A lysine on one of the target's helices sits among an aspartate, a glutamine and a phenylalanine of the starting antibody, meeting charged, polar and aromatic side chains at once. The target is an ACT domain-containing protein from Caloramator, and the binder is an Fv with a heavy chain (HC) and a light chain (LC). All structures and binding outcomes here are predictions from a modeled interface, not measurements.

Target sequence: MSKTLNVSLIPSIDPFIRIVSVLRKKGFDIESVDFKEIDSQKGSLKIKINENMNLGLYEAMLQVKKVVGVYEIKISEEEC

Starting Fv: VH: EVKLEESGGGLVQPGGSMKLSCAASGFNFSDYDMDWVRQSPEKGLEWVAEIQEEFFDYAIHYAESVKGRFTVSRDDSKSSVYLQMNSLRAEDTGIYYCSGIGNKYWGQGTLVTVSA VL: QVVLTQSPGIMSASPGEKVTITCSASSSVIFMYWFQQKPGTSPKLWIYSTSNLASGVPARFRGSGSGTSYSLTISRMEAEDAATYYCQQSFIYPWTFGGGTKLEIK

Here is the predicted structure of the unmutated complex.
Amino acid sequence: MSKTLNVSLIPSIDPFIRIVSVLRKKGFDIESVDFKEIDSQKGSLKIKINENMNLGLYEAMLQVKKVVGVYEIKISEEEC
Amino acid sequence: EVKLEESGGGLVQPGGSMKLSCAASGFNFSDYDMDWVRQSPEKGLEWVAEIQEEFFDYAIHYAESVKGRFTVSRDDSKSSVYLQMNSLRAEDTGIYYCSGIGNKYWGQGTLVTVSA
Amino acid sequence: QVVLTQSPGIMSASPGEKVTITCSASSSVIFMYWFQQKPGTSPKLWIYSTSNLASGVPARFRGSGSGTSYSLTISRMEAEDAATYYCQQSFIYPWTFGGGTKLEIK
């Protein structure tokens, strides 16, 4: 079952790279990553992860919220 | 098994200083943020400070009530986190807990009493 | 700072009774966390990410809510559930706790 973090961030590669790096370092099972520039001041990053007993959306959110350039995180549960 | 063990509490006069220590084991300490949380009858649970792990450049955050007086630090080689408390006030009295991994694990606490 | 207001401050429940404890936030948060504490012990993580039970927590516990309104529910009160329950947010610095709800068994 996969779940999605919807991240609002500055439209820069730096926070995007840091997010993916920390999730990889911590061993998250990342299914897909979709980064878009919305406008010159806003980016959108969608990260779909496959949860397990120890690594889920909560643990991922804890890492992502610490990245400089991230200013909003929303969670969606669109798939089983 | 994850274990957090605080030490260094005791009685201190207002204006005094005290350093708390927390020894951690049972997990890869360097991969996790560490927090101090205190508890008193008057204020309940109150978050005090956080020091983040190396990936986030050991970023530090303080509660406003302790900013400028308390200093949090960590030594990853000793799996330990510390809280240096200066200019102590009566309102700083309480049980101080070391907490890790998003407050999933807590030590047993160490009592700090600030009294004339 | 996000102020968390718990209600009620103190309550009693008979065995088998349904219990609901509420936590209201002064501004929107993404998740709510709940801790159980018994006298002489440190707090224990009880419910994380609003609705997930921590390891070893009985299935009679349930968490729910979104935005500024969150709750912890016990479907059938048992004597061992008597404790103080705290809500917490750790999304916006400074991290804040609710004032606690002391739950007593009748």

Numbering is sequential along each chain. Binder residues carry HC or LC, and residues without a prefix belong to the target. The lysine is K66, which forms a salt bridge with HC D33 and lies against HC Q52 and HC F56. Nearby, HC E53 pairs with K26, and HC F55 and HC F56 cover V22. The light chain reaches Y58 and M61. Each mutant is compared with the parent, the best design up to that point.

The mutant HC F56Y with LC Y33I/S90R underperforms in silico. In the parent, HC F56 nestles against V22, K66 and V67, while LC Y33 grazes Y58 and M61 and LC S90 grazes K65. A hydroxyl may be unwelcome beside two valines, as may an arginine beside a lysine, but the mutant has no reliable pose to confirm either idea.

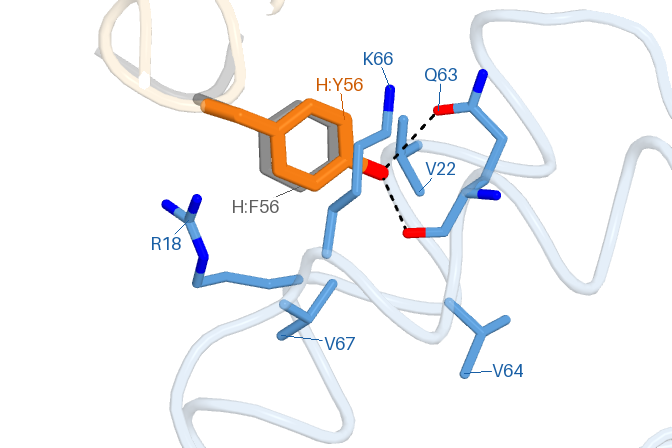
HC F56Y near V22, K66 and V67, with the old side chain gray, the new one orange and target residues blue. Dashes in these pictures mark polar contacts in a single prediction; the discussion ignores those that don't recur across predictions.

For HC F56M with LC S90K, predicted binding is greatly reduced. Methionine replaces a flat ring with a flexible chain, and the new lysine could bring positive charge near K65. The complex is too uncertain to show which matters more.

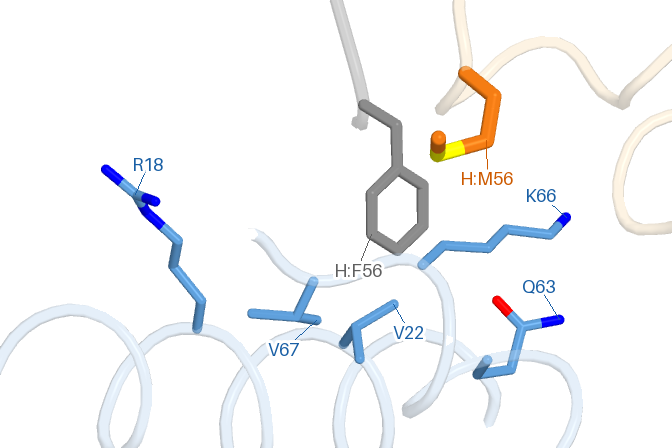
HC F56M beside target V22, K66 and V67.

HC E53S/F56L with LC F91L is predicted to weaken binding sharply. Serine cannot keep the salt bridge to K26, and leucines replace both the ring on the valine patch and one that brushes K65. The new contacts cannot be placed with confidence, so any of these changes may contribute.

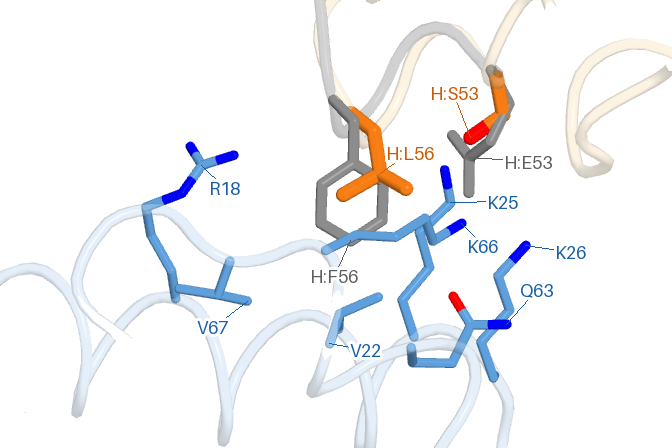
HC E53S/F56L laid onto the parent's pose, near V22, K26, K66 and V67.

HC Q52E/F55A underperforms by a wide margin in silico. The parent's HC F55 covers S21 and V22, a surface that alanine is probably too small to span, and the glutamate adds charge beside K66. No dependable pose emerges, and this mutant alone cannot separate the two effects.

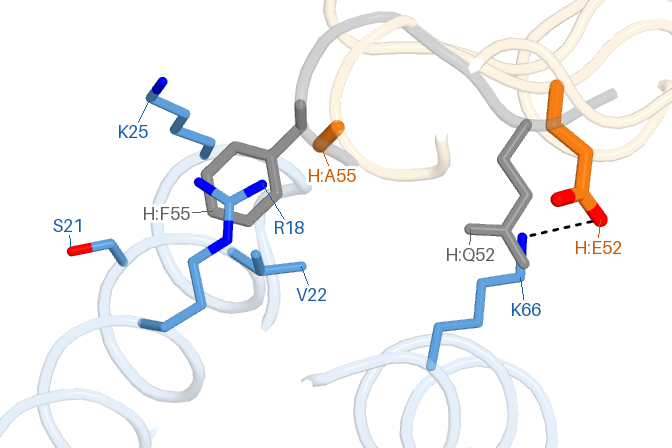
HC Q52E/F55A with target S21, V22 and K66.

With HC E53V/F56H, predicted binding again falls steeply. Valine removes the charge that pairs with K26, while histidine offers V22 and V67 a smaller, more polar ring. Both are plausible costs, though the geometry is unresolved.

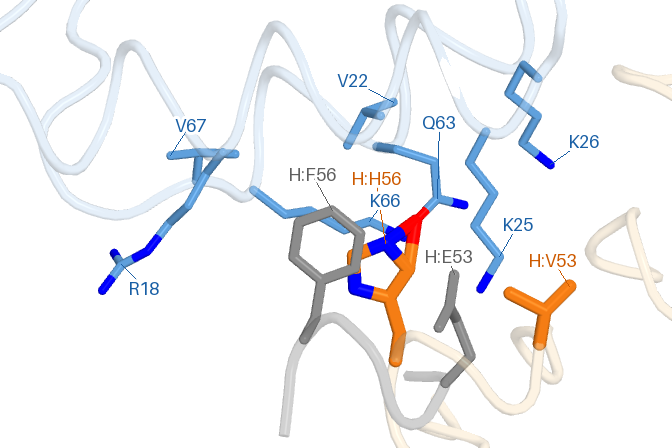
HC E53V/F56H near target V22, K26, K66 and V67.

Combining HC D33W/F55R with LC Y33W greatly reduces predicted binding. The edits remove an acidic partner of K66, introduce two bulky rings and put arginine near a helix that already carries R18, K25 and K26. Crowding and repulsion are reasonable guesses in the absence of a trustworthy pose.

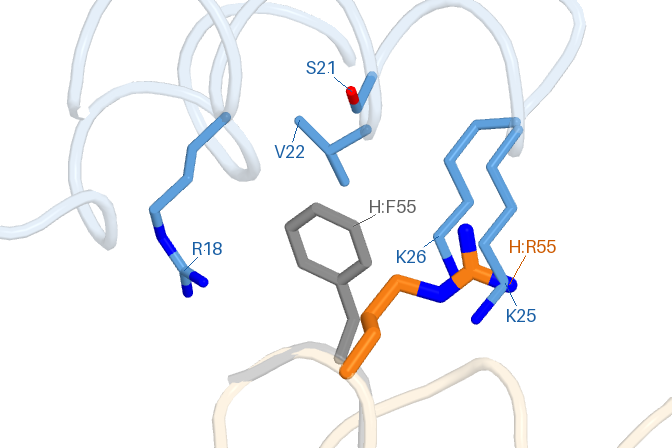
HC F55R overlaid on the parent's pose, with R18, S21, V22, K25 and K26.

HC E53F with LC S49T/S90V underperforms in silico. The two serines have little or no contact with the target in the parent, so losing the salt bridge to K26 is the most visible cost. That remains an inference, since the edits come together and the mutant's placement is uncertain.

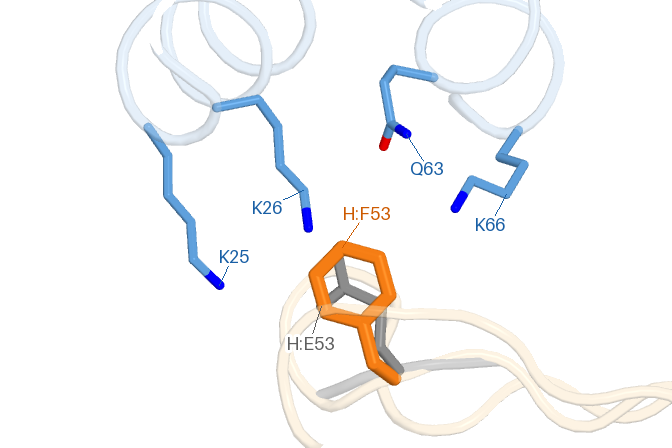
HC E53F set onto the parent's pose beside K26 and K66.

HC Q52E alone is predicted to weaken binding. An acid next to K66 looks attractive, but HC D33 already pairs with that lysine, and another carboxylate here may cost more to bury than it returns. No firm pose tests this. The drop is smaller than for HC Q52E/F55A, suggesting that removing the HC F55 ring carries its own penalty.

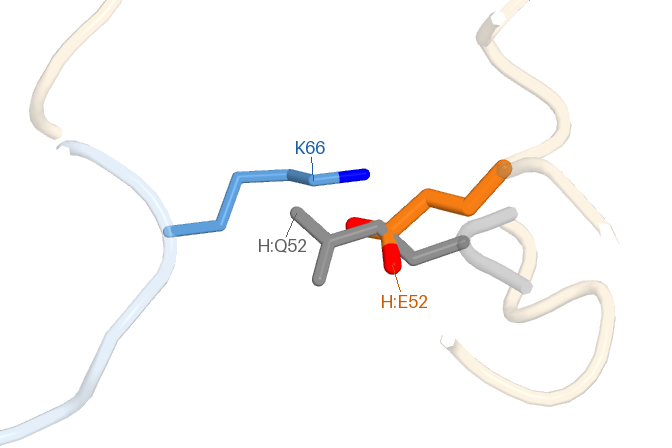
HC Q52E next to target K66.

HC F56L with LC F31L falls far below the parent in silico. Leucine preserves hydrophobicity but gives up the broad rings that meet the valine patch and M61. Shape may therefore matter as well, although the leucines' contacts cannot be established.

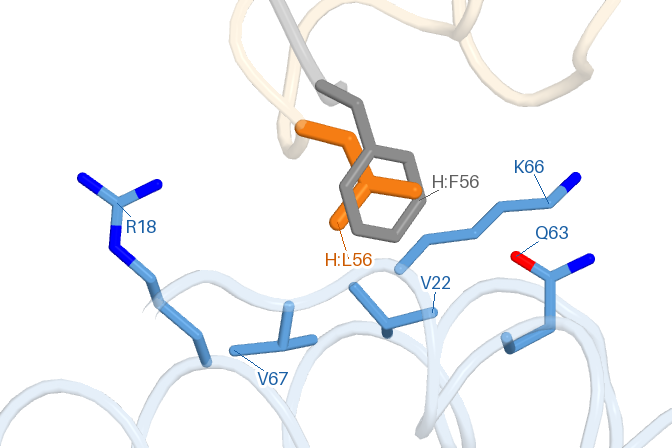
HC F56L among target V22, K66 and V67.

For HC D31Y, predicted binding is reduced. The parent's hydrogen bond to K26 uses the backbone of HC D31, which tyrosine could in principle preserve, so that contact does not explain the result. The mutant's pose is unclear, but losing negative charge near K26 is one possible cause.

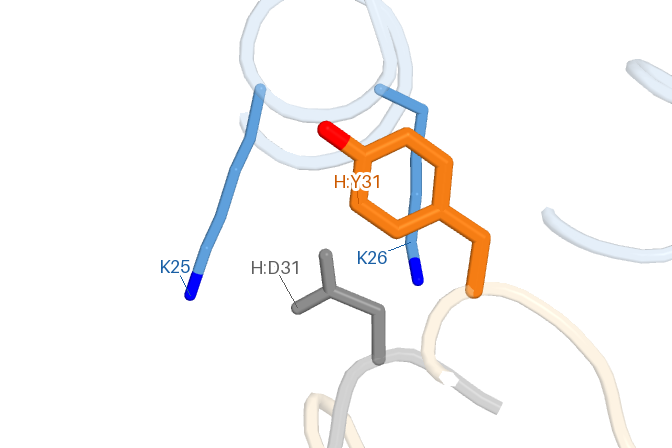
HC D31Y near target K25 and K26.

LC Y33M outperforms the parent in silico. Where tyrosine only skims Y58 and M61, methionine settles against Y58. Its flexible, sulfur-containing chain probably adapts better to the aromatic ring. This mutant becomes the parent.

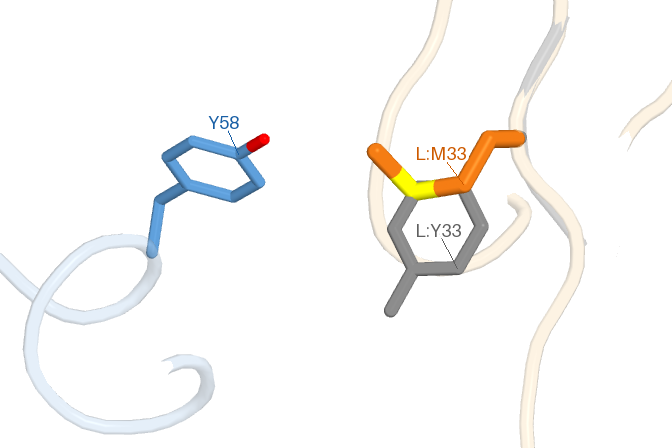
LC Y33M beside Y58, with the old binder laid onto the new pose.

Adding HC K104R with LC I30S/F31Y improves predicted binding. The lysine hardly reaches E59, whereas HC R104 forms a salt bridge with it and lies against Y58, a dual role that suits a flat, charged guanidinium group. LC S30 stays against E72 and trades packing on I73 for a hydrogen bond to its backbone. LC Y31 retains the contact with M61 and now hydrogen bonds to K65, which the phenylalanine simply rested against.

Elsewhere, HC E53 gains a salt bridge to K66, the HC I101 backbone bonds to Y58, and LC S49 meets I75. No single edit can take the credit, and all three pass into the new parent.

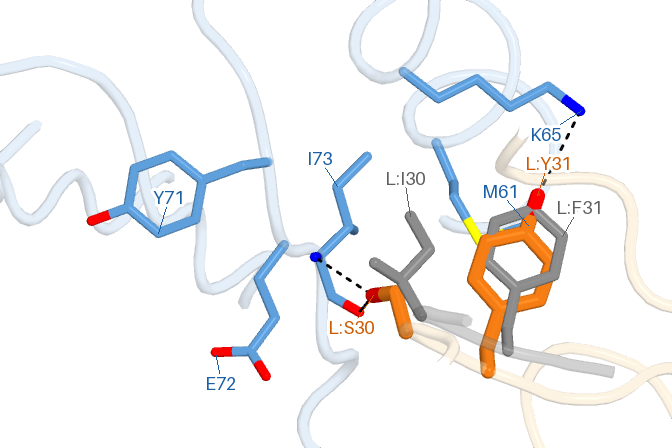
LC I30S/F31Y with target M61, K65, E72 and I73.

LC M33L is predicted to weaken binding. Leucine still touches Y58, but that ring loses its hydrogen bond to HC I101 and its packing with HC R104. LC S30 also loses its packing against E72, while LC F91 gains contact there. The branched side chain may disturb how Y58 fits between the chains, and the parent keeps methionine.

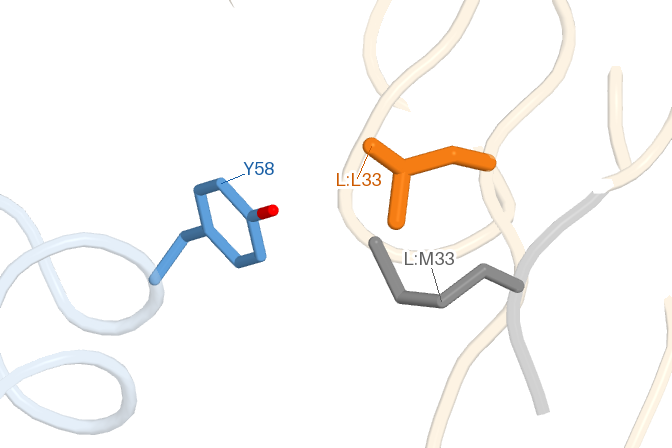
LC M33L next to target Y58.

LC S51K leaves predicted binding essentially unchanged. The serine has no consistent contact, and lysine only brushes I75. LC S49 gains a hydrogen bond to the I75 backbone and LC F91 meets V70, yet these additions bring no clear benefit. The edit is not carried forward.

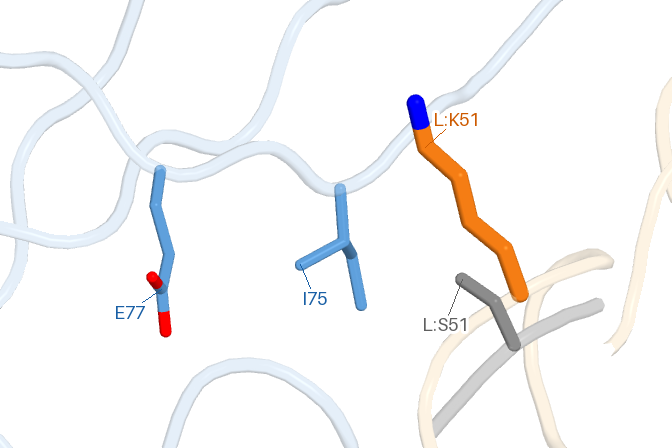
LC S51K near target I75 and E77.

HC Y32F/E53D is predicted to strengthen binding. HC Y32 merely grazes N54 and L55, whereas phenylalanine rests against E59. The shorter HC D53 keeps the salt bridges to both K26 and K66. HC D31 loses a salt bridge to K26, but HC F55 gains packing there, LC S49 bonds to the I75 backbone, and LC N52 hydrogen bonds to K3. The gain may reflect a closer fit across the interface, and both edits are kept without their effects being separated.

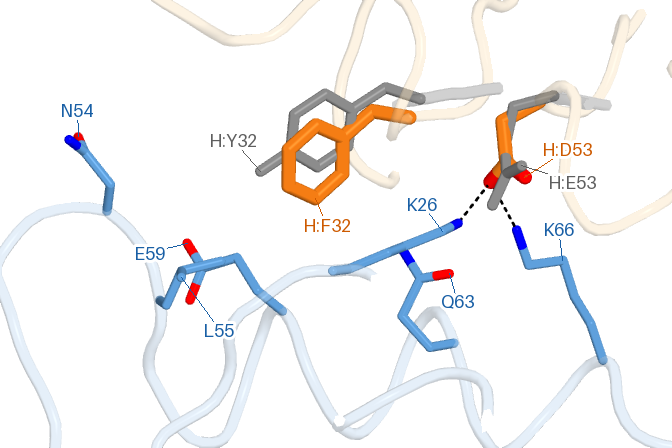
HC Y32F/E53D with target K26, N54, L55, E59 and K66.

The best design overall carries HC Y32F/E53D/K104R and LC I30S/F31Y/Y33M. It far outperforms the starting Fv in silico, and its interface is modeled with confidence.

Final Fv: VH: EVKLEESGGGLVQPGGSMKLSCAASGFNFSDFDMDWVRQSPEKGLEWVAEIQDEFFDYAIHYAESVKGRFTVSRDDSKSSVYLQMNSLRAEDTGIYYCSGIGNRYWGQGTLVTVSA VL: QVVLTQSPGIMSASPGEKVTITCSASSSVSYMMWFQQKPGTSPKLWIYSTSNLASGVPARFRGSGSGTSYSLTISRMEAEDAATYYCQQSFIYPWTFGGGTKLEIK

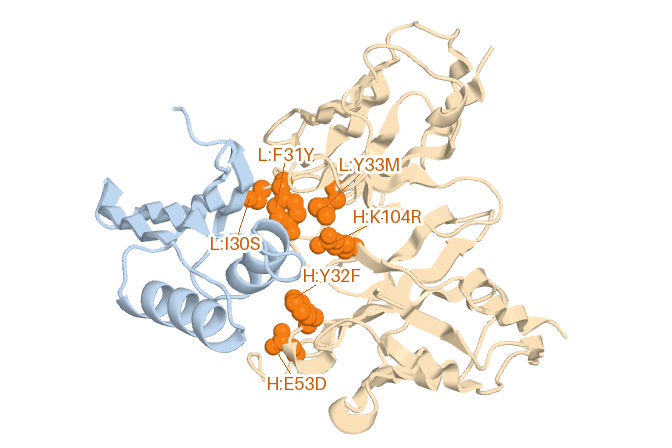
The final complex, with the target pale blue, the binder pale orange and side chains that differ from the start as orange spheres.

The predictions favor a binder that meets K26 and K66 with acids at HC 33 and HC 53, keeps aspartate at HC 31 and leaves HC Q52 neutral. They favor phenylalanines at HC 55 and HC 56 over the surface around V22 and V67. Every mutant replacing either ring underperforms, although each carries other edits too.

Around Y58, the preferred arrangement is a flexible methionine at LC 33, backbone hydrogen bonds from HC I101 and HC G102, and an arginine at HC 104 that also pairs with E59, against which HC F32 rests. Toward M61, K65 and the strand containing I73 and I75, the favored design combines packing with hydrogen bonds through LC S30, LC Y31, LC S49 and LC N52. The models argue against removing the acids facing the lysines, adding one at HC 52, making the two central rings smaller or more polar, or substituting leucine for LC M33.